Researcher: The target is an SRPBCC family protein from Actinomycetes, possibly a single domain of it. The site lies mostly on its beta strands, with some neighbouring loops, and the binder is a nanobody.

Target sequence: MLKSRTVNRYECVIWRRTTASPHTLFAIVSDGSRWSEWAAPLIPYSAWETRGPADDGGVGAIRAVGTRRKPTREMTTIHEPDRRHGYTMLADGPIRDYQAQVTFDEVADGTEVTWRGRYETRWRVVGLAYWLVLRVVLGTLARKLMAAAEKSAG

Starting nanobody: EVQLVESGGGLVQAGGSLRLFCAASGFTISGYVTAWLRQAPGKRREWVAMIFSSGATAYADSVKDRFTISRDNAKNTVSLQMNSLKPEDTAIYFCAAFQVSRKSNELPEIHWGQGTQVTVSS

The predicted pose of the binder on its target:
């Protein structure tokens, strides 16, 4: 093998600032049962499949999100209260090893929100197409999360 | 050099038992959350059982009280004892290890095995 032959790696990073606190942002995003409340209409259905061993939505918790007919399962892989929530998709498909995290860094006037998604694919065209979709999806999720958090604080 | 390898799959009659093994190399499995997942033909991958670095365990409702996940730190393996097997347990079974991240905005490591086939005949 003379080159990396079947795996192309992609990363999308969304950075935003909000007046909402890290605590409020984390509480909303880490509740896998309520994504359909703040992320609608992008995510019309959400529910816990398991809340994990600590019954808190932490590492090992699995949420079902997406459409009611064919929800996607996501496992929490990072649970750092008020600082970082991370997850991975359990489905197999044309993209592999999708991992995401959202990080909340407190600043003088609120919170810097960084949402990062990373994945691999065998096909460059699929990788680029999914990157464009993911950029829109993560951007929309960040905006809706911040709106929900700002509304909850107010 | 970093690998998870599943073994122990095969053909078994309904009501029978199998034990699956997940052997890790290149990393210490006890520092990870390890899960067994399965995928039946035409179905989505679903989680089955998990064992956490603390030793705590969790099971999907469909396998609760029939399957037992355990970890052998000396052998760097996780196993899944499957009792009272049913035809609907037929699937490819995968193990996966999820790193617990504590220090950075870097994404944690996730390692997947290649899968082992379990077939339960009626």
């Amino acid at each position: 093998m003379l080159k990396s032959r079947t795996v192309n790696r992609y990363e999308c990073v969304i950075w935003r600032r909000t007046t909402a606190s890290p605590h409020t942002l984390f509480a909303i995003v880490s509740d896998g049962s309520r994504w359909s409340e703040w992320a609608a209409p992008l995510i019309p259905y959400s529910a816990w499949e398991t809340r994990g061993p600590a019954d808190d939505g932490g590492v090992g918790a699995i949420r079902a999100v997406g459409t009611r007919r064919k929800p996607t399962r996501e496992m929490t892989t990072i649970h750092e209260p008020d600082r970082r929530h991370g997850y991975t998709m359990l489905a197999d498909g044309p993209i592999r090893d999708y991992q995401a995290q959202v990080t909340f860094d407190e600043v003088a006037d609120g919170t810097e929100v960084t949402w990062r998604g990373r994945y691999e694919t065998r096909w460059r065209v699929v990788g680029l197409a999914y990157w464009l979709v993911l950029r829109v999806v993560l951007g929309t999720l960040a905006r809706k999360l911040m709106a929900a958090a700002e509304k909850s604080a107010g | 050099e970093v690998q998870l390898v599943e073994s122990g799959g095969g053909l078994v009659q309904a009501g029978g038992s199998l034990r699956l093994f997940c052997a890790a190399s290149g990393f210490t499995i006890s520092g990870y959350v390890t899960a067994w997942l399965r995928q039946a033909p035409g179905k989505r991958r679903e989680w089955v059982a998990m064992i956490f670095s603390s030793g705590a365990t969790a099971y999907a409702d469909s396998v609760k009280d029939r399957f037992t996940i355990s970890r052998d730190n000396a052998k760097n393996t996780v196993s899944l004892q499957m009792n009272s097997l049913k035809p609907e347990d037929t699937a490819i079974y995968f193990c996966a290890a999820f790193q617990v991240s504590r220090k950075s905005n870097e994404l944690p490591e996730i390692h997947w095995g290649q899968g082992t086939q379990v077939t339960v005949s009626s």

How do they meet?

Modeller: All the structures and effects here are computed from models of the interface, and none is measured. Numbering runs sequentially along each chain, without an antibody scheme.

In the binder's framework, L37 rests on target L90, R45 forms a salt bridge with target D92, and W47 covers target T50 and I62. CDR2 meets the target loops at P53 and G60, while CDR3 lies across the strands. Each mutant is compared with the parent sequence, meaning the best design so far.

Researcher: Binder S104, in CDR3, hydrogen-bonds through its backbone to target R84. Is S104N harmful or helpful to the complex?

Modeller: Neither; it is predicted to be roughly neutral, so serine stays. Asparagine only grazes target R83 and R84, and binder S101 loses its hydrogen bond to R84. Those bonds seem to contribute little here.

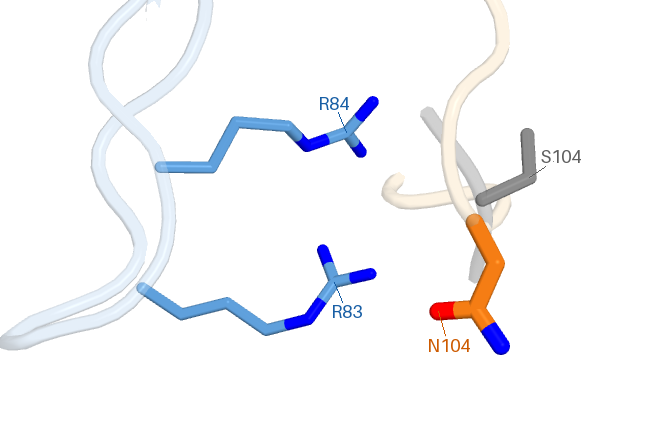
S104N beside target R83 and R84, with the old side chain gray, the new one orange and target residues blue. Throughout, dashed lines are the polar contacts of just the one model drawn; the description keeps to bonds found in a majority of the models.

Researcher: Binder F98, in CDR3, sits against target M75, T77 and T88. I'm deciding whether to order F98M. Does it bind better or worse than the parent sequence?

Modeller: Far worse; predicted binding drops sharply. The mutant has no reliable placement on the target. A flexible methionine probably cannot replace the broad, rigid ring on this patch.

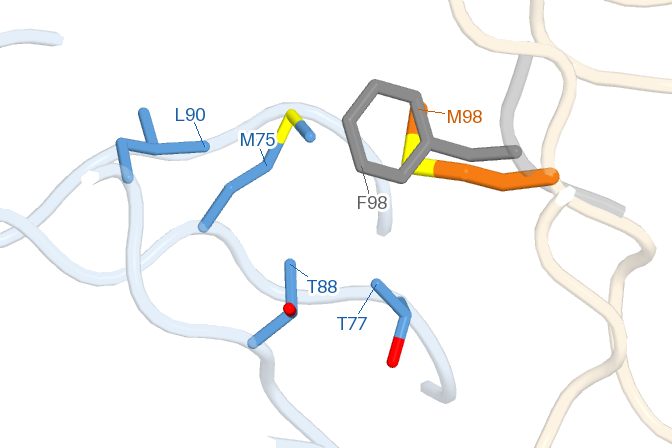
F98M with target M75, T77, T88 and L90.

Researcher: Binder A56 grazes target P53, S101 hydrogen-bonds to target R84, and the N105 backbone bonds to target Q101. Is binding enhanced by A56I/S101Y/N105P?

Modeller: No, it is predicted to be greatly diminished, and no dependable pose emerges. Proline restricts the backbone and removes its amide hydrogen, which might disrupt CDR3, but any of these mutations could be responsible.

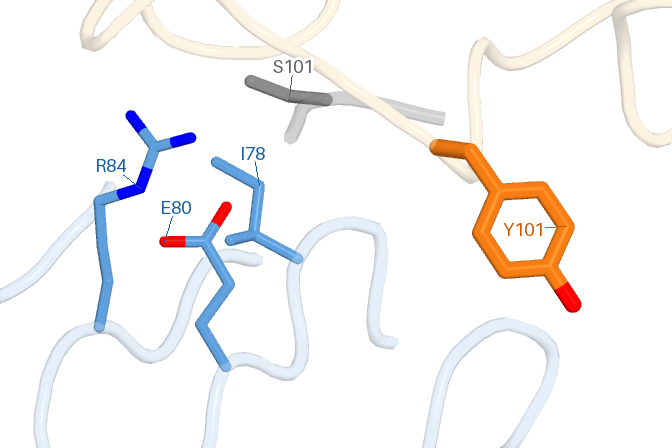
S101Y, with the mutant laid onto the earlier design's pose, beside target I78, E80 and R84.

Researcher: Binder L107, in CDR3, lies on target Q99, A100, Q101 and R118. Would L107F bind more weakly than the parent sequence, or more strongly?

Modeller: More strongly, by prediction, so L107F is carried forward. The ring keeps those contacts and reaches target R116, which also bonds to the binder's N105 backbone, although binder S101 loses its bond to target R84. A flat aromatic face plausibly suits these long glutamine and arginine side chains.

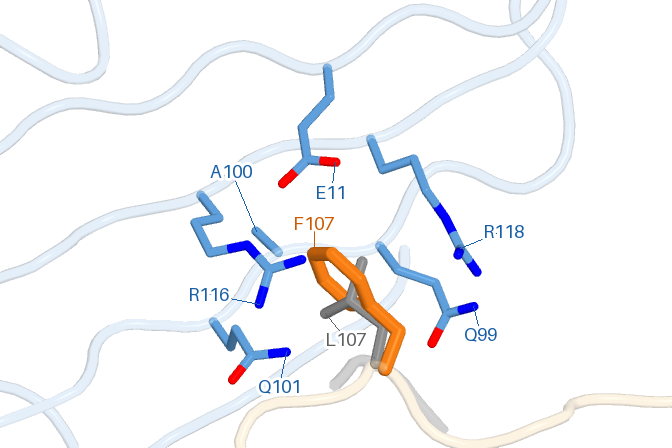
L107F with target E11, Q99, A100, Q101, R116 and R118.

Researcher: Next door, binder P108 touches target I78 and makes a backbone hydrogen bond to target Q99. I only have budget for mutants that improve binding. Does P108A qualify?

Modeller: It qualifies; computed binding goes up, and P108A joins the parent sequence. Alanine keeps the backbone bond and settles against target T77, while binder R44 regains a bond to the backbone of target P71. Removing the ring may let the loop sit more comfortably.

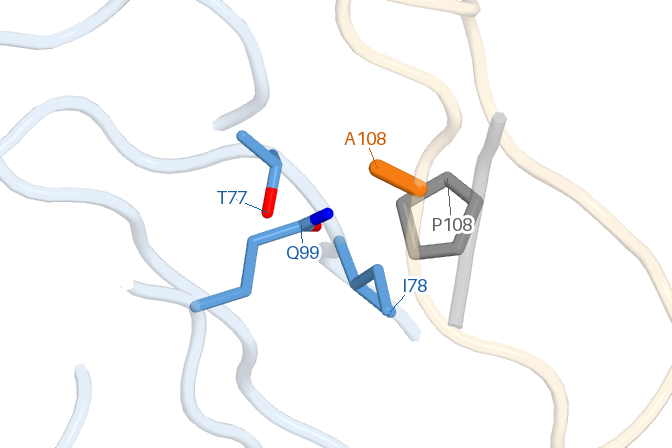
P108A with target T77, I78 and Q99.

Researcher: Binder S101, in CDR3, now only brushes target E80. Is S101P harmful or helpful?

Modeller: Very harmful in the prediction, so it is set aside. Proline rests on target I78, and binder F98 gains contact with target V59 and T77. These added contacts do not explain the loss.

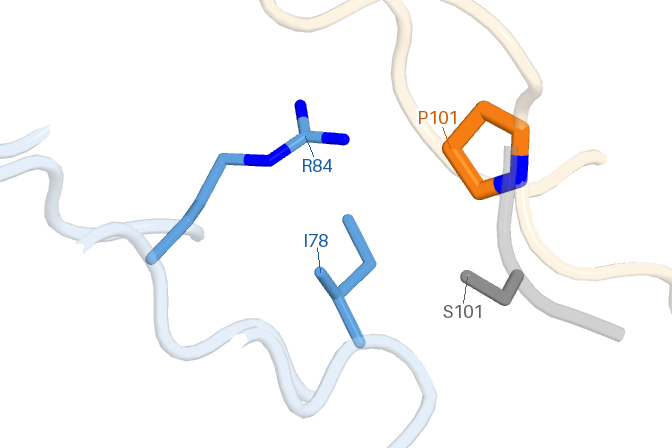
S101P, with the old binder laid onto the new pose, beside target I78 and R84.

Researcher: Binder I110, late in CDR3, contacts target T88 and Q99. If I order I110L, should I expect better or worse binding?

Modeller: Worse; modelled binding drops. Leucine reaches the same residues, but binder A108 loses contact with target T77. The different branching may shift the loop in this sequence.

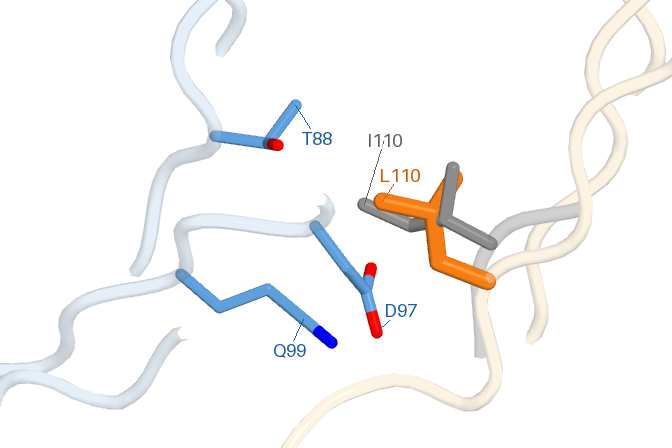
I110L with target T88, D97 and Q99.

Researcher: Binder R102 skims target E80 and R84. The N105 backbone bonds to target Q101 and R116, and the E106 backbone to target R84. Does R102D/N105D/E106N enhance binding?

Modeller: No, predicted binding is diminished. Binder D102 has no stable contact, D105 keeps only the bond to target R116, and N106 still bonds to target R84. The lost contacts or the more negative loop could be responsible.

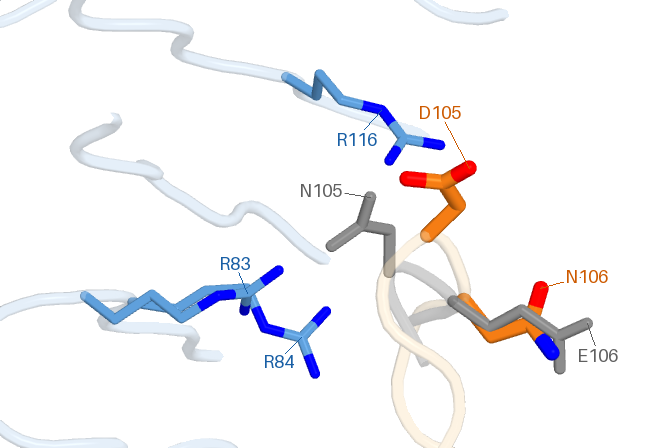
N105D and E106N with target R83, R84 and R116.

Researcher: Binder A58 in CDR2 and V100 in CDR3 have no lasting target contact, and S101 brushes target E80. Would A58N/V100S/S101P bind more weakly or more strongly?

Modeller: Much more strongly, the prediction says, and this becomes the parent sequence. N58 hydrogen-bonds to target T50, S100 bonds to the backbone of target T77, and P101 rests on target I78. Binder F98 also gains target V59 and T77.

S101P alone gives that same packing yet fares badly, so one or both new polar residues probably make the difference. A mutation's effect can depend on its companions.

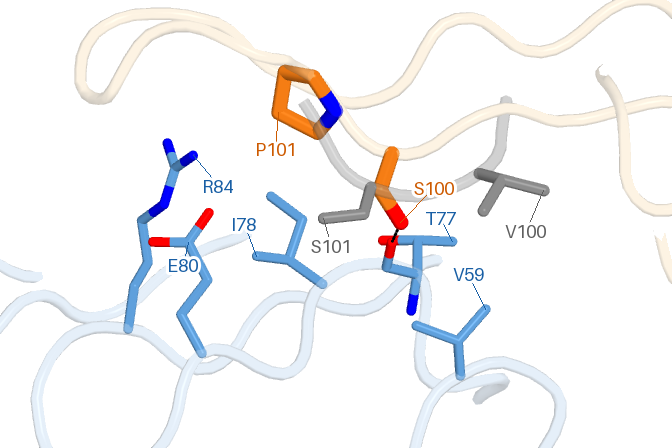
V100S and S101P with target V59, T77, I78, E80 and R84.

Researcher: Binder S100 now bonds to the backbone of target T77. Does S100L earn a place in a budget reserved for improvements?

Modeller: It doesn't; predicted binding falls steeply. Leucine touches target V59 and binder W112 gains a hydrogen bond to target D97, but the serine's bond is gone. A small hydroxyl side chain seems better suited to approaching the target backbone.

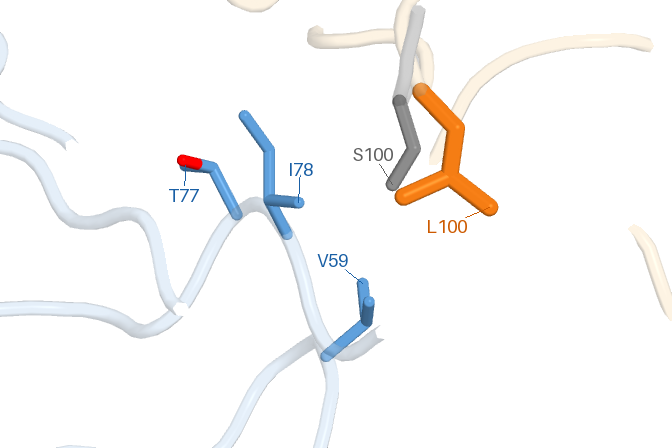
S100L with target V59, T77 and I78.

Researcher: Alongside that serine's bond, binder P101 contacts target I78, and the N105 backbone bonds to target R116. Does S100V/P101Y/N105Q harm or help the complex?

Modeller: It is predicted to harm it badly. Valine touches target V59, tyrosine only skims target E80 and R84, and glutamine keeps the backbone bond. Losing the hold on target T77 and I78 is a likely cause, though the mutations' shares cannot be separated.

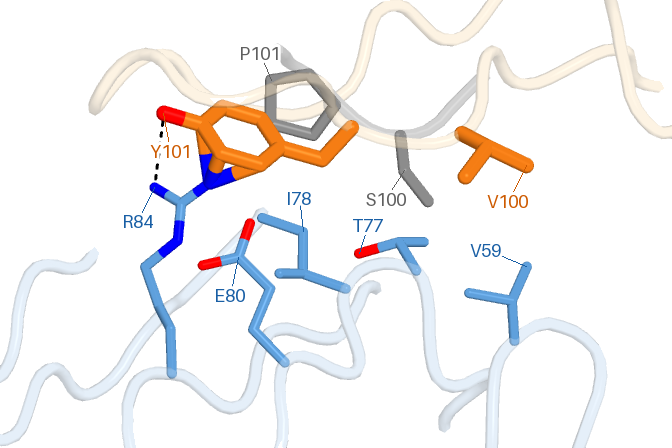
P101Y and S100V with target V59, T77, I78, E80 and R84.

Researcher: Binder S54, in CDR2, makes no consistent target contact. Before I order S54G, does it bind better or worse?

Modeller: Neither; computed binding is about the same, so serine stays. Glycine is also out of contact, although binder F52 picks up target V59. This side chain appears to matter little.

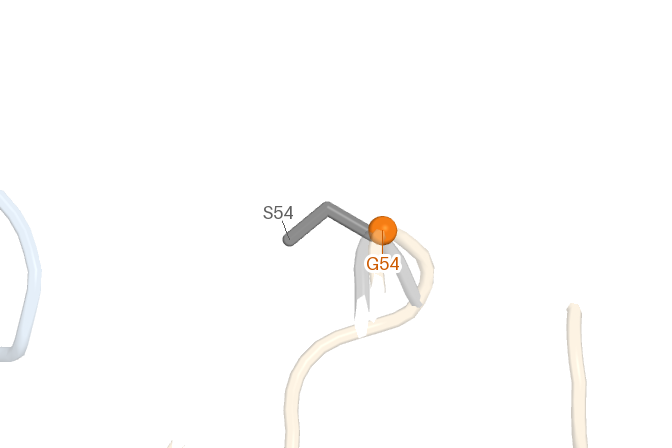
S54G, with no target residue close enough to be drawn.

Researcher: Nearby, binder A56 lightly touches target P53. Is binding enhanced by A56R?

Modeller: No, it is essentially unaltered in the model, and alanine stays. Arginine lies against target P53 and hydrogen-bonds to its backbone. The cost of ordering and desolvating a long, charged side chain may cancel that gain.

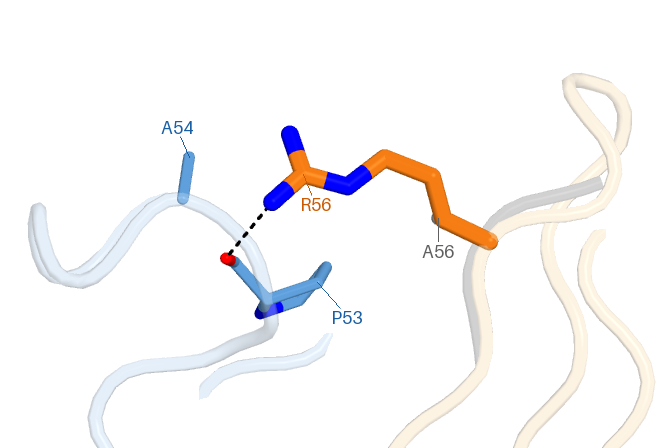
A56R with target P53 and A54.

Researcher: Binder S104 bonds through its backbone to target R84, and F107 covers target Q99, A100, Q101, R116 and R118. Binder A108 touches target T77 and bonds to Q99. Would S104Q/F107W/A108Q be weaker or stronger?

Modeller: Much weaker, going by the prediction. The backbone bonds persist, and tryptophan adds target E11 and G117. Binder Q108 hydrogen-bonds to target T77 and the Y87 backbone, and presses against target T77, I78 and Q99. The contacts alone don't explain the drop, though the added bulk may strain the loop.

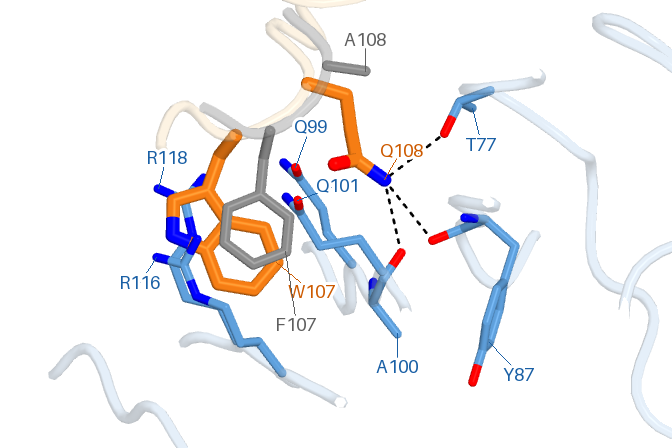
F107W and A108Q with target T77, Y87, Q99, A100, Q101, R116 and R118.

Researcher: Binder N58 bonds to target T50, the E106 backbone bonds to target R84 and Q101, and I110 touches target T88 and Q99. If I pay only for improvements, does N58T/E106D/I110L qualify?

Modeller: It doesn't; predicted binding is flat, and the parent sequence stands. Threonine trades the T50 bond for contact with target P53, binder W47 loses a bond to target E49, and D106 and L110 preserve their positions' contacts. The T50 bond thus looks replaceable, and the earlier I110L penalty is either absent or offset here.

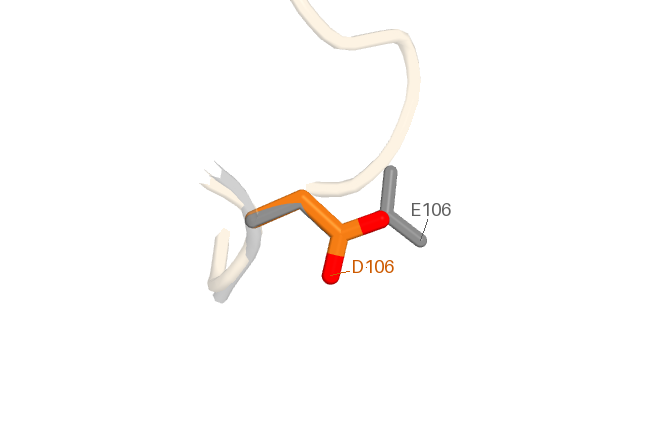
E106D, with no target residue near enough to be drawn.

Researcher: Binder S104 has its backbone bond to target R84. Is S104R harmful or helpful?

Modeller: Neither; it is modelled as roughly neutral and is not kept. Arginine retains that bond and adds a salt bridge to the target's D105. Salt bridges exposed to water often yield little, which may apply here.

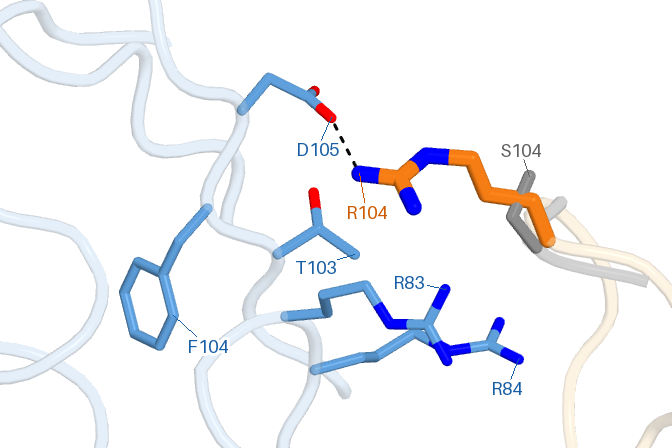
S104R with target R83, R84, T103, F104 and D105.

Researcher: In CDR2, binder M50 contacts target G60, I62 and M75, and T57 grazes target P53. Binder A108 touches target T77 and bonds to Q99. I'm considering ordering M50F/T57S/A108T. Is it better or worse?

Modeller: Far worse; expected binding drops heavily. F50 loses target G60, and S57 has no stable contact. T108 keeps alanine's contacts and adds a hydrogen bond to target T77, while binder F107 leaves target Q101 and gains E11 and G117. Extra bulk at binder position 50 or 108 may disturb the fit, but neither is isolated.

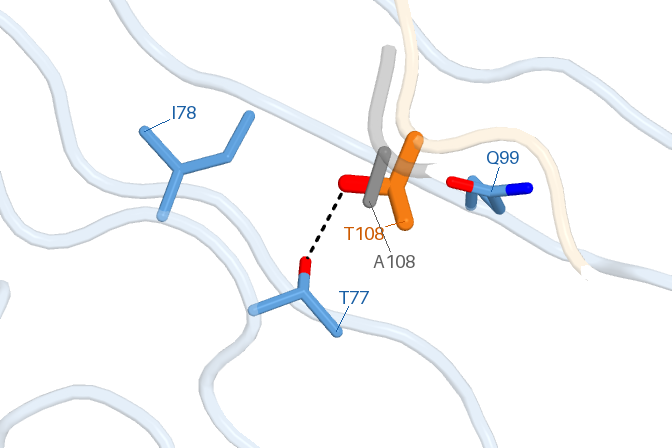
A108T with target T77, I78 and Q99.

Researcher: Binder F52 rests on target P53 and G60, A56 brushes that same proline, and F107 spans target Q99 to Q101, R116 and R118. Does F52E/A56L/F107N enhance binding?

Modeller: No, computed binding is greatly diminished. E52 keeps only target P53. N107 touches target Q99 and R118 and bonds to Q101, but binder N105 loses its bond to target R116. Binder L56, M50 and N58 all meet target P53, with L56 also reaching target A54 and N58 bonding to the target's G52 backbone. Losing the aromatic rings probably outweighs these additions.

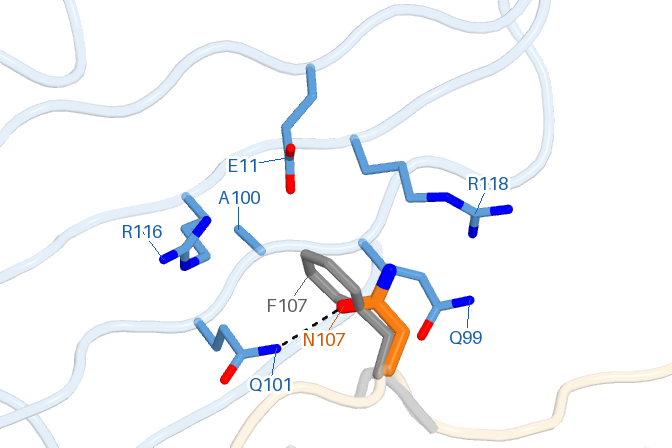
F107N with target E11, Q99, A100, Q101, R116 and R118.

Researcher: Which design comes out best overall?

Modeller: The one carrying A58N/V100S/S101P/L107F/P108A. It is predicted to bind far better than the starting nanobody, with a confidently modelled interface.

Final sequence: EVQLVESGGGLVQAGGSLRLFCAASGFTISGYVTAWLRQAPGKRREWVAMIFSSGATNYADSVKDRFTISRDNAKNTVSLQMNSLKPEDTAIYFCAAFQSPRKSNEFAEIHWGQGTQVTVSS

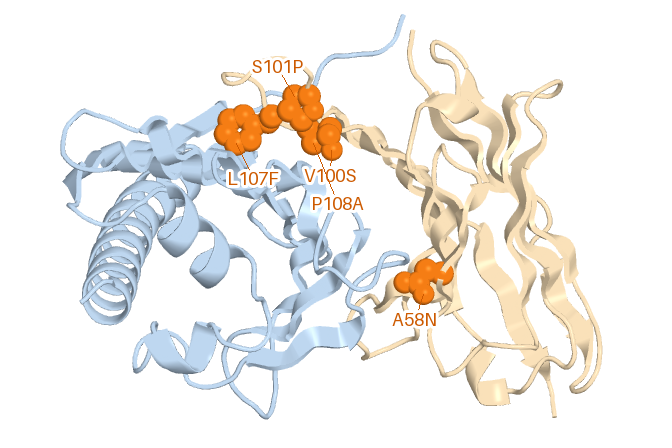
The whole final complex, with the target pale blue, the binder pale orange and side chains that differ from the start as orange spheres.

Researcher: What does this target want from a binder?

Modeller: The predictions favor a CDR3 that lies along the strands, anchored by phenylalanines: binder F98 on target V59, M75 and T77, and binder F107 on the target patch around Q99, Q101, R116 and R118. Between them, they favor compact residues. Binder S100 bonds to the target's T77 backbone, A108 sits against that same threonine, and P101 meets target I78, though proline is favored only alongside N58 and S100. Binder residues 103 to 106 bond through their backbones, and isoleucine is the safer choice at 110.

Outside CDR3, the modelled interface rests on the binder's hydrophobic L37, W47, M50 and F52, plus the salt bridge from R45 to target D92. Binder position 58 appears to accept asparagine or threonine, and the mutations tried singly at 54, 56 and 104 bring no clear gain.

The predictions argue against removing the binder's ring at 98 or putting a hydrophobic side chain at 100. Less certainly, because the mutations come in groups, they disfavor losing the rings at 52 and 107, or adding bulk at 50, 107 and 108. They favor a close fit over simply adding contacts.